# Reading a Binding Surface: A Minibinder on an AIG2-like Domain

## The surface under the binder

What does a small protein meet when it settles on this target, a gamma-glutamylcyclotransferase AIG2-like domain-containing protein from Bacteroidota? It meets a mixed surface: flexible loops rich in glycine and serine, strands that present aromatic rings, and a short helical stretch with acidic side chains. The structures and binding effects described here are all computed estimates, and only experiments could confirm them.

The target chain, which may be one domain of a longer protein, reads: MKDLQSMPALIIYGSLAPGESNHSVMDSIKGEWQKAIIKGKLEEGGWGSSLGYHGFILMPKDQAETINCYVLFSDDLTANWDYLDEFEGDGYTRIQTEYELENGEKGTGFIYALKQ

The binder is a minibinder of 67 residues, and its starting sequence reads: MSLAEFVRAAVEFGRKNPVGGRFIEILDEFFWEALEEERPYMSEEEYEELKELIEEALAELARMFYP

Here is the predicted structure of the unmutated complex.
């Protein structure tokens, strides 16, 4: 049985999550969804004529907030990074950050952070 | 189809379909370019109303989307 920690991981904190409005975008990407937390901040950004949307921002440890999220563990992610990058658009950048699962296990996964 | 009608149709599409950042970026570019092309044929009141409609539409679409 394959260990989840050996698989590519995507941290999802918004509309792609199970039960959310854009979740169907993930239908073709098979994997295991696990609840998790990350440390950082959800902030508003903007593009176009001063419109903005929410995004994750890395924060110094003493300023970081706990954010509930999911981690998708999937071998299919490697073939789909270009698709996901295009879906998210130029307002976000894919970076790595640490997550903590409900069972206390920690790991590193990719996350779409608000581009500054 | 008028620009106003297209703006409203885009919001309706976003209410029924997945909305991502790339989709919003394309609409943002198109809406503002189209508004500017129509500017010489509008009163100032018509321009401001359509500008507000575009801003509200893009804001609604942006609220539907976050990673």

Three regions of the target matter most. One is the acidic stretch E86 to D90, with F87 in its middle. Another is the loop Y13, G14 and S15, near the rings of Y92 and Y112. The third is a set of loops holding S21 and N22 on one side and L51, G52 and Y53 on the other, with H54 next to them. The binder approaches with its second helix, its third helix, the loop before helix 2 and its C-terminal tail. Each variant below is compared with the parent, meaning the best design so far.

## The tail and the acidic stretch

What happens if a large aromatic ring in the binder's tail is cut back to a methyl group, as in Y66A? In the parent, Y66 lies against the target's Y13, G14 and H54, while its backbone hydrogen-bonds with S15. The predicted effect is positive, so A66 joins the parent. The ring's contacts disappear, but the backbone hydrogen bonds to S15 remain. Perhaps the small side chain lets the tail keep that pairing without having to place a bulky ring.

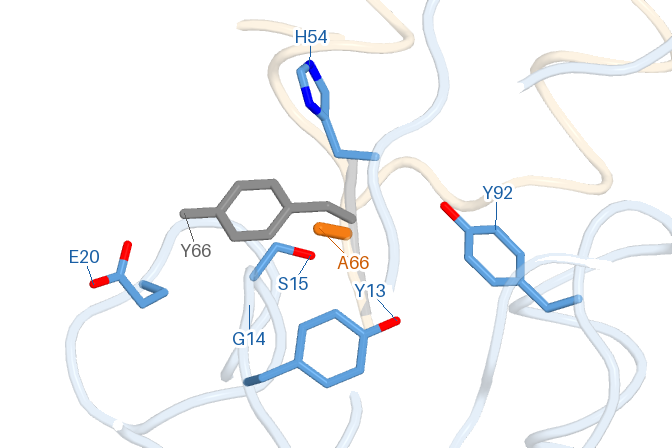
Close-up of Y66A, with the old side chain gray, the new one orange and the target's residues, including Y13, S15 and H54, blue. These views use one predicted model apiece and draw its polar contacts as dashes; the discussion ignores those that don't recur across predictions.

Can a binder residue facing acidic side chains carry the opposite charge from the one it has now? The substitution is R22E, on helix 2. R22 forms salt bridges with the target's E86 and D90, packs against E86, and pairs through its backbone with F87. Predicted binding is reduced, and R22 stays. E22 keeps the backbone pairing but now sets a negative charge beside E86, so repulsion in place of attraction is the likely reason.

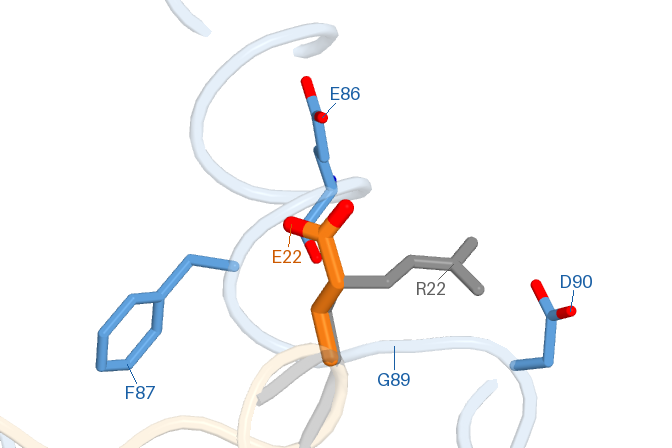
Close-up of R22E beside the target's E86, F87, G89 and D90.

One turn along the same helix, does the binder need its own acid at position 25, or would a proline do? In E25P, the outgoing E25 packs on the target's G89 and D90, and its side chain hydrogen-bonds to the backbone of D90, even though the two acids sit close together. The substitution is disfavored by the calculation, and the parent keeps E25. P25 rests on W47 instead, while P18 loses V25 and F65 loses E88 and Y92. Proline's side chain cannot make the hydrogen bond that glutamate made, which probably accounts for part of the loss.

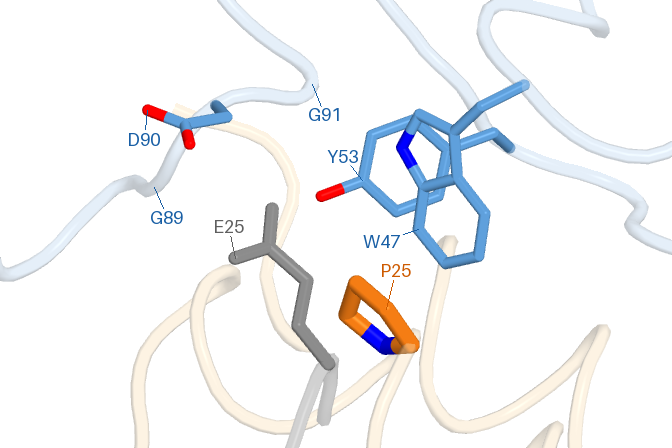
Close-up of E25P with the target's W47, Y53, G89, D90 and G91.

If a negative charge at position 22 is one test, what does a neutral aromatic ring do there? R22Y again gives up the arginine that bridges to the target's E86 and D90. It is computed to be unfavorable, and the parent is unchanged. Y22 retains only the backbone hydrogen bonding with F87; nearby, F65 shifts from E88 and Y92 toward N22. Together with R22E, this suggests that the positive charge itself matters, since neither an acid nor a neutral ring replaces it.

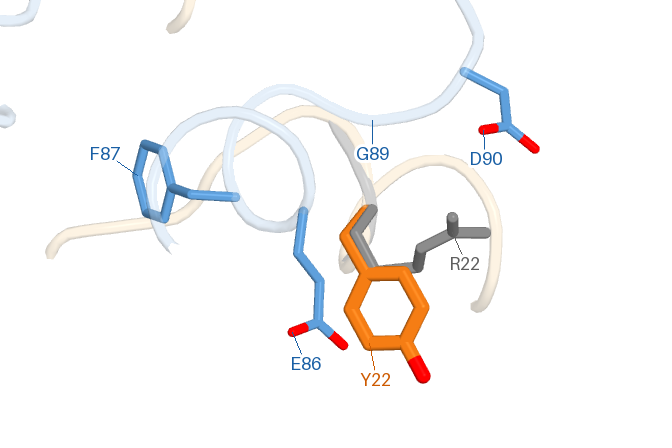
Close-up of R22Y beside the target's E86, F87, G89 and D90.

## The third helix

Should a small residue on helix 3, next to an aromatic ring of the target, become polar? The substitution is A62N, and A62 packs on the target's Y53. The variant is favored by the calculation, and N62 is carried forward. N62 still touches Y53, while F65 gains a backbone hydrogen bond to S15 and gives up E88 and Y92. These contacts do not clearly explain the gain; asparagine's polarity may simply suit a position at the edge of the interface.

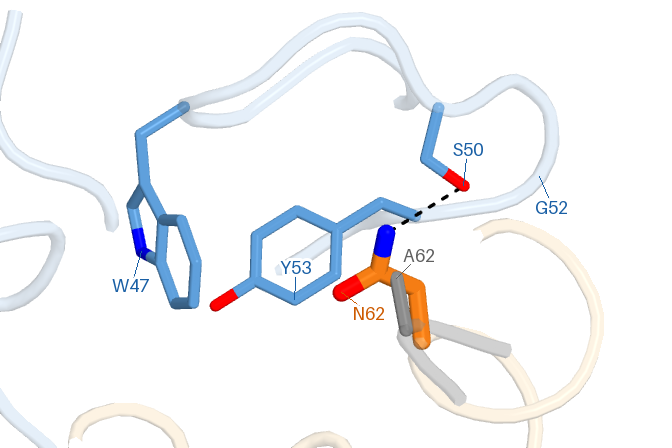
Close-up of A62N with the target's W47, S50, G52 and Y53.

How much can a greasy side chain matter when it makes only slight contact? L58S tests this on helix 3, where L58 just reaches the target's S50. The substitution is predicted to be harmful, so L58 remains. S58 makes no lasting contact with the target. Serine is smaller and more polar than leucine, and the lost hydrophobic surface is a plausible cause, though the contact given up is small.

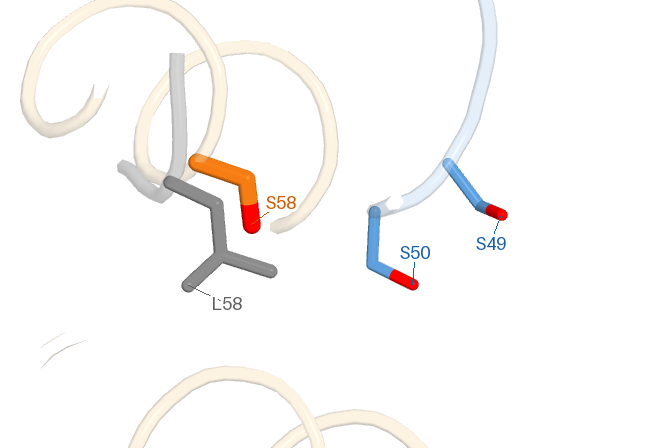
Close-up of L58S near the target's S49 and S50.

Does position 65 want a purely hydrophobic ring, or one that can also hydrogen-bond? F65H swaps the first for the second. In the parent, F65 has left its earlier partners E88 and Y92, and what remains is a backbone hydrogen bond to the target's S15. Predicted binding is improved, and H65 enters the parent. The backbone bond to S15 survives, and the histidine side chain adds hydrogen bonds to S21 and N22 while packing on N22. P67 also gains backbone pairing with S15. A ring with polar atoms seems a better match for these polar neighbors.

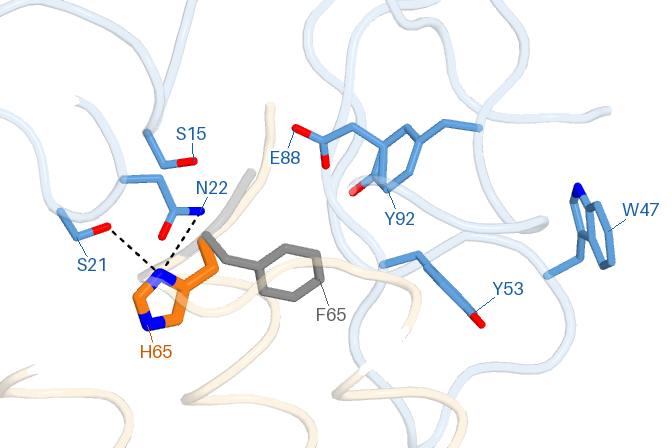
Close-up of F65H with the target's S15, S21, N22, W47, Y53, E88 and Y92.

## The turn into helix 2 and the tail's end

With acids so close by, would a second positive charge on the binder help? G20K places one in the loop before helix 2, where G20 makes only light contact with the target's N22 and F87. The predicted effect is strongly negative, and G20 is retained. K20 does form a salt bridge with E86 and packs on F87. Yet V19 loses its backbone hydrogen bond to N22, P18 moves off N22, and R22 no longer packs on E86. A long side chain in place of none may disturb the loop more than the new charge pair repays.

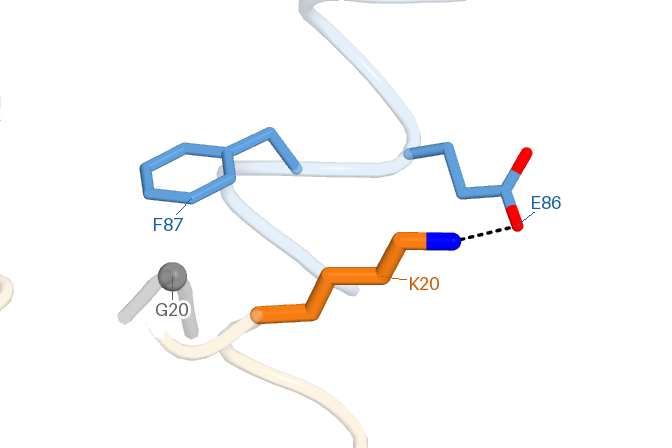
Close-up of G20K beside the target's E86 and F87.

Position 66 already holds a small residue; can it also be a rigid one? In A66P, the outgoing alanine pairs with the target's S15 through its backbone and packs on H54. The variant is predicted to bind less well than the parent, and A66 stays. P66 keeps every one of those contacts, but its neighbors do not: H65 and P67 both lose backbone hydrogen bonds to S15, and P18 leaves V25. Proline restricts the backbone, which could be what unsettles the residues on either side.

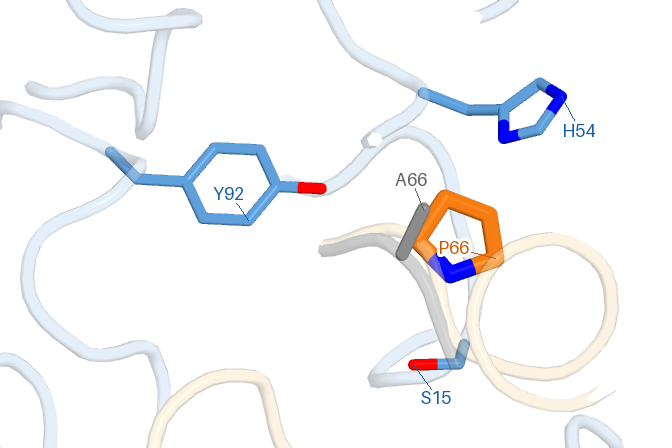
Close-up of A66P with the target's S15, H54 and Y92.

Is there room for even one methyl group where helix 2 begins? The substitution is G21A, and G21 contributes backbone hydrogen bonding with the target's F87. The calculation finds the change unfavorable, leaving G21 in place. A21 keeps that bonding and even gains packing on E88 and Y92, so the contacts do not explain the result. Slight crowding by the added methyl is possible, but unproven.

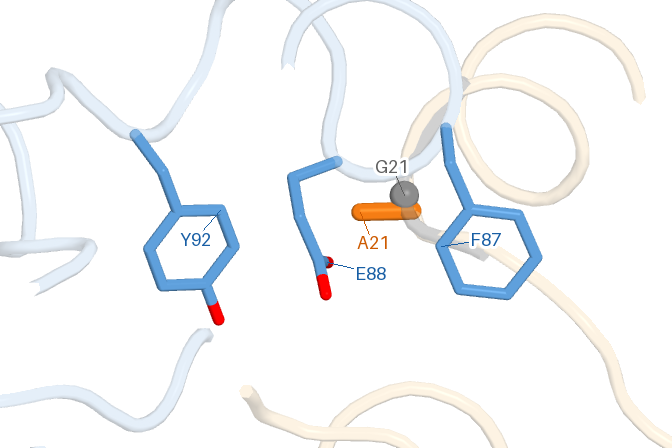
Close-up of G21A with the target's F87, E88 and Y92.

What does the last residue do, and would another compact hydrophobic one serve as well? P67V probes the tail's end, where P67 packs on the target's Y13, E88, Y92 and Y112 and pairs through its backbone with G14 and S15. The effect is predicted to be harmful, and P67 remains. V67 reproduces all of these contacts; the one recorded loss is R63's packing on H54. That is thin evidence, so the preference for proline's compact ring is only partly accounted for.

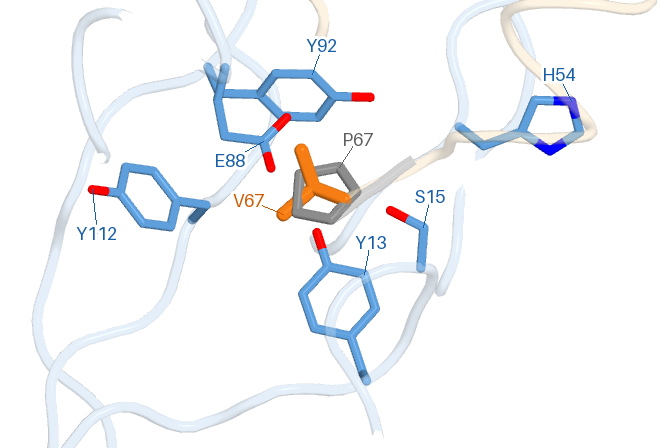
Close-up of P67V among the target's Y13, S15, H54, E88, Y92 and Y112.

Would a longer hydrophobic side chain fill the same site better? P67L starts from the same packing on the target's Y13, E88, Y92 and Y112, and the same backbone pairing with G14 and S15. It is strongly disfavored by the calculation, so the parent keeps its proline. L67 holds the backbone pairing but loses all four packing contacts, and R63 again leaves H54. Leucine's bulkier, more flexible side chain apparently does not settle among the rings.

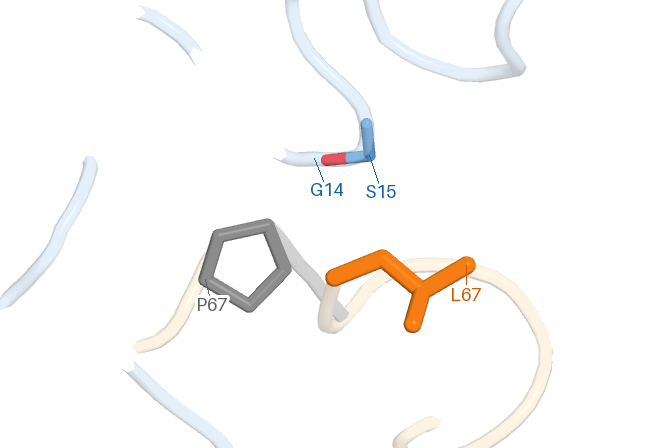
Close-up of P67L, with the old binder laid onto the new pose, near the target's G14 and S15.

## Helix faces and outer edges

Back on helix 3, does position 62 need asparagine in particular, or just a small polar group? In N62S, the outgoing N62 lightly touches the target's G52, Y53 and H54. Predicted binding is essentially unchanged, and the parent keeps N62. S62 packs on Y53, and its side chain hydrogen-bonds to the backbone of H54, while P18 loses V25 and P67 loses its pairing with S15. Gains and losses may cancel, and both side chains are polar.

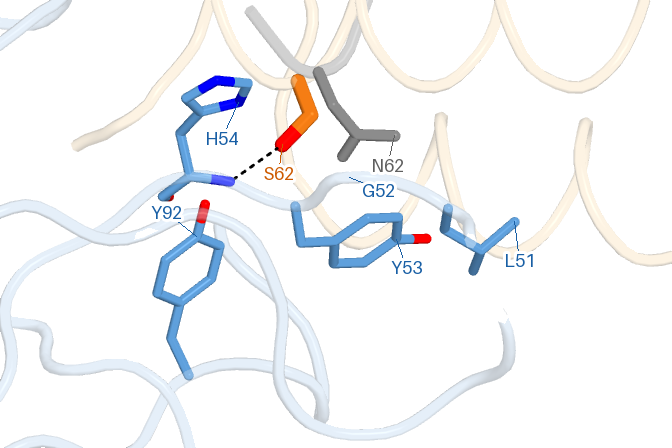
Close-up of N62S with the target's L51, G52, Y53, H54 and Y92.

If proline is an awkward guest in a helix, would valine be a fairer test of position 25? E25V removes the glutamate that packs on the target's G89 and D90 and whose side chain hydrogen-bonds to the backbone of D90 and G91. The calculation counts against it, and E25 stays. Like P25, V25 turns to W47, and R22 loses its salt bridge with D90 and its packing on G89. Neither replacement can make glutamate's side-chain hydrogen bonds, which is the simplest reason that fits both.

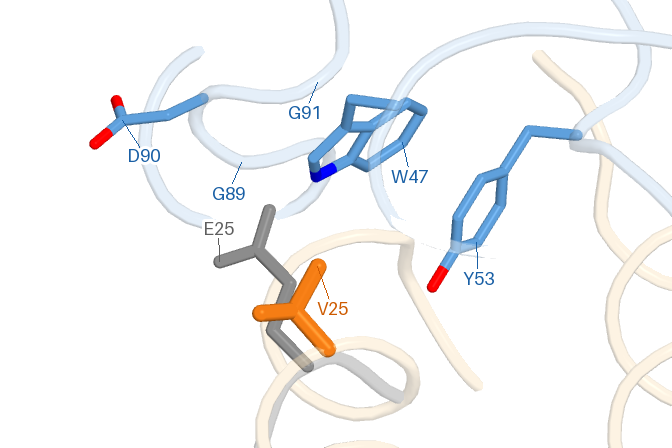
Close-up of E25V with the target's W47, Y53, G89, D90 and G91.

Can the loop before helix 2 trade its proline for a larger, more flexible hydrophobic residue? P18I replaces a P18 that packs on the target's N22 and V25. The substitution is predicted to be harmless, with no gain that would displace the parent. I18 keeps both contacts and adds F87, but H65 stops packing on N22 and P67 loses its backbone pairing with S15. Both residues are hydrophobic, which may be all this spot requires.

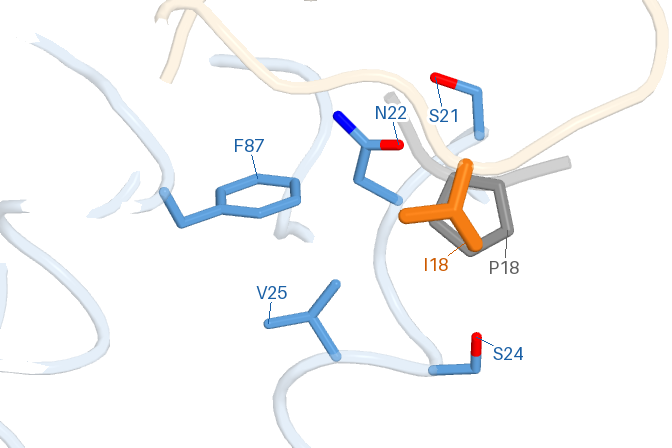
Close-up of P18I with the target's S21, N22, S24, V25 and F87.

Does an acid packed against a leucine earn its place? D28A tests this on helix 2, where D28 lies on the target's L51. The predicted effect is neutral, and D28 stays by default. A28 makes no steady contact with the target, and P18 and P67 lose V25 and S15 respectively. The contact with L51 probably contributes little, since a charged group gains little from a greasy partner.

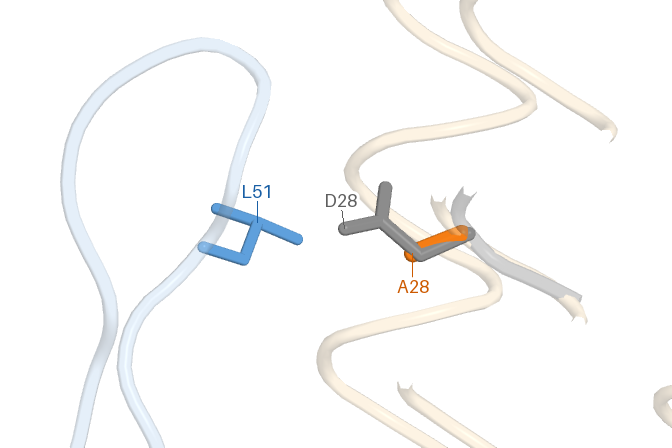
Close-up of D28A near the target's L51.

The tail's end sits near the acidic E88; could a positive charge there pay off? P67K gives up the proline that packs on the target's Y13, E88, Y92 and Y112 and pairs through its backbone with G14 and S15. Predicted binding is greatly reduced, and P67 is kept. The model does not place this variant reliably, so its new contacts cannot be read. A long, charged side chain may simply be a poor substitute for a compact ring among aromatic residues.

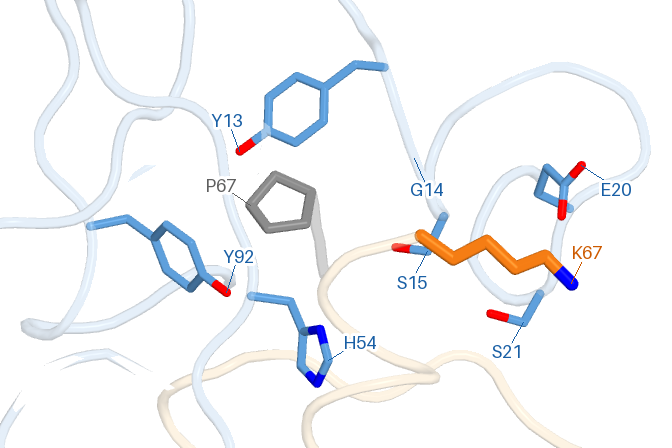
Close-up of P67K, with the variant laid onto the earlier design's pose, near the target's Y13, G14, S15, E20, S21, H54 and Y92.

And what of a residue that hardly meets the target at all? E55A changes a helix 3 position with no steady contact in the parent. The calculation neither favors nor disfavors it, and E55 remains. A55 comes only loosely near the target's W47 and G48. With so little interface at stake, a flat result is unsurprising.

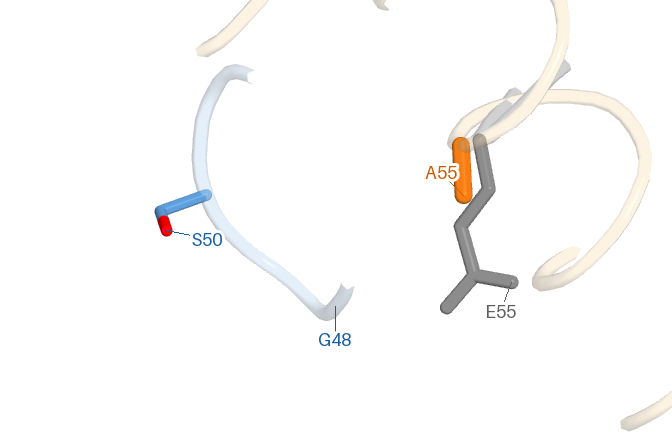
Close-up of E55A near the target's G48 and S50.

## What this surface asks of a binder

The best design is the starting sequence with Y66A/A62N/F65H, and its predicted binding is much improved over the start: MSLAEFVRAAVEFGRKNPVGGRFIEILDEFFWEALEEERPYMSEEEYEELKELIEEALAELNRMHAP

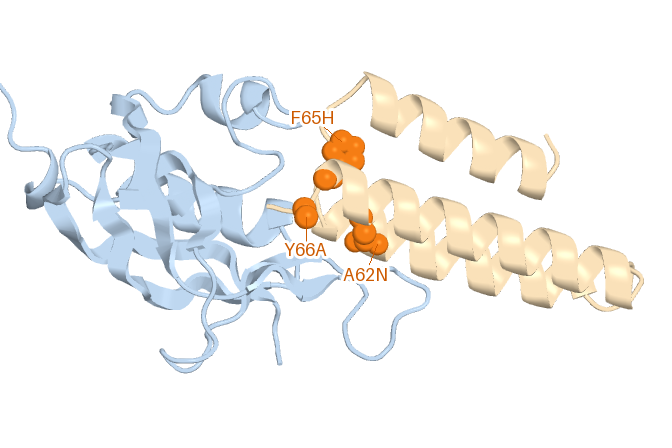
The whole final complex, with the target pale blue, the binder pale orange and the side chains that differ from the start shown as orange spheres.

What do the predictions favor, then? Against the acidic stretch, they favor a positive charge at position 22, where arginine meets the target's E86 and D90 and neither glutamate nor tyrosine will do. At position 25 they favor an acid whose side chain can hydrogen-bond to the backbone of D90 and G91, despite the nearby negative charge; proline and valine both fall short.

Near the target's S15, S21 and N22, they favor histidine over phenylalanine at position 65, and a small, unconstrained residue at 66, where alanine does better than either tyrosine or proline. At the tail's end, proline among Y13, E88, Y92 and Y112 outdoes valine, and leucine and lysine fare far worse.

On helix 3, position 62 leans toward small polar residues, with asparagine and serine about equal, though the contacts do not show why. Leucine at 58 is preferred to serine, the only alternative tried. Glycine is favored at 20 and 21, again on one substitution each, so side chains there are best avoided, even one that brings a salt bridge. Positions 18, 28 and 55 tolerate the single change tested at each, which makes them reasonable places to vary for other purposes.

The broader lesson is that a new contact is not a gain in itself. Lysine at 20 and alanine at 21 both add contacts and are still predicted to weaken binding, while alanine at 66 sheds them and is predicted to strengthen it. What this target appears to reward is matched charge, polar groups facing polar loops, and a compact tail that keeps its backbone paired with S15.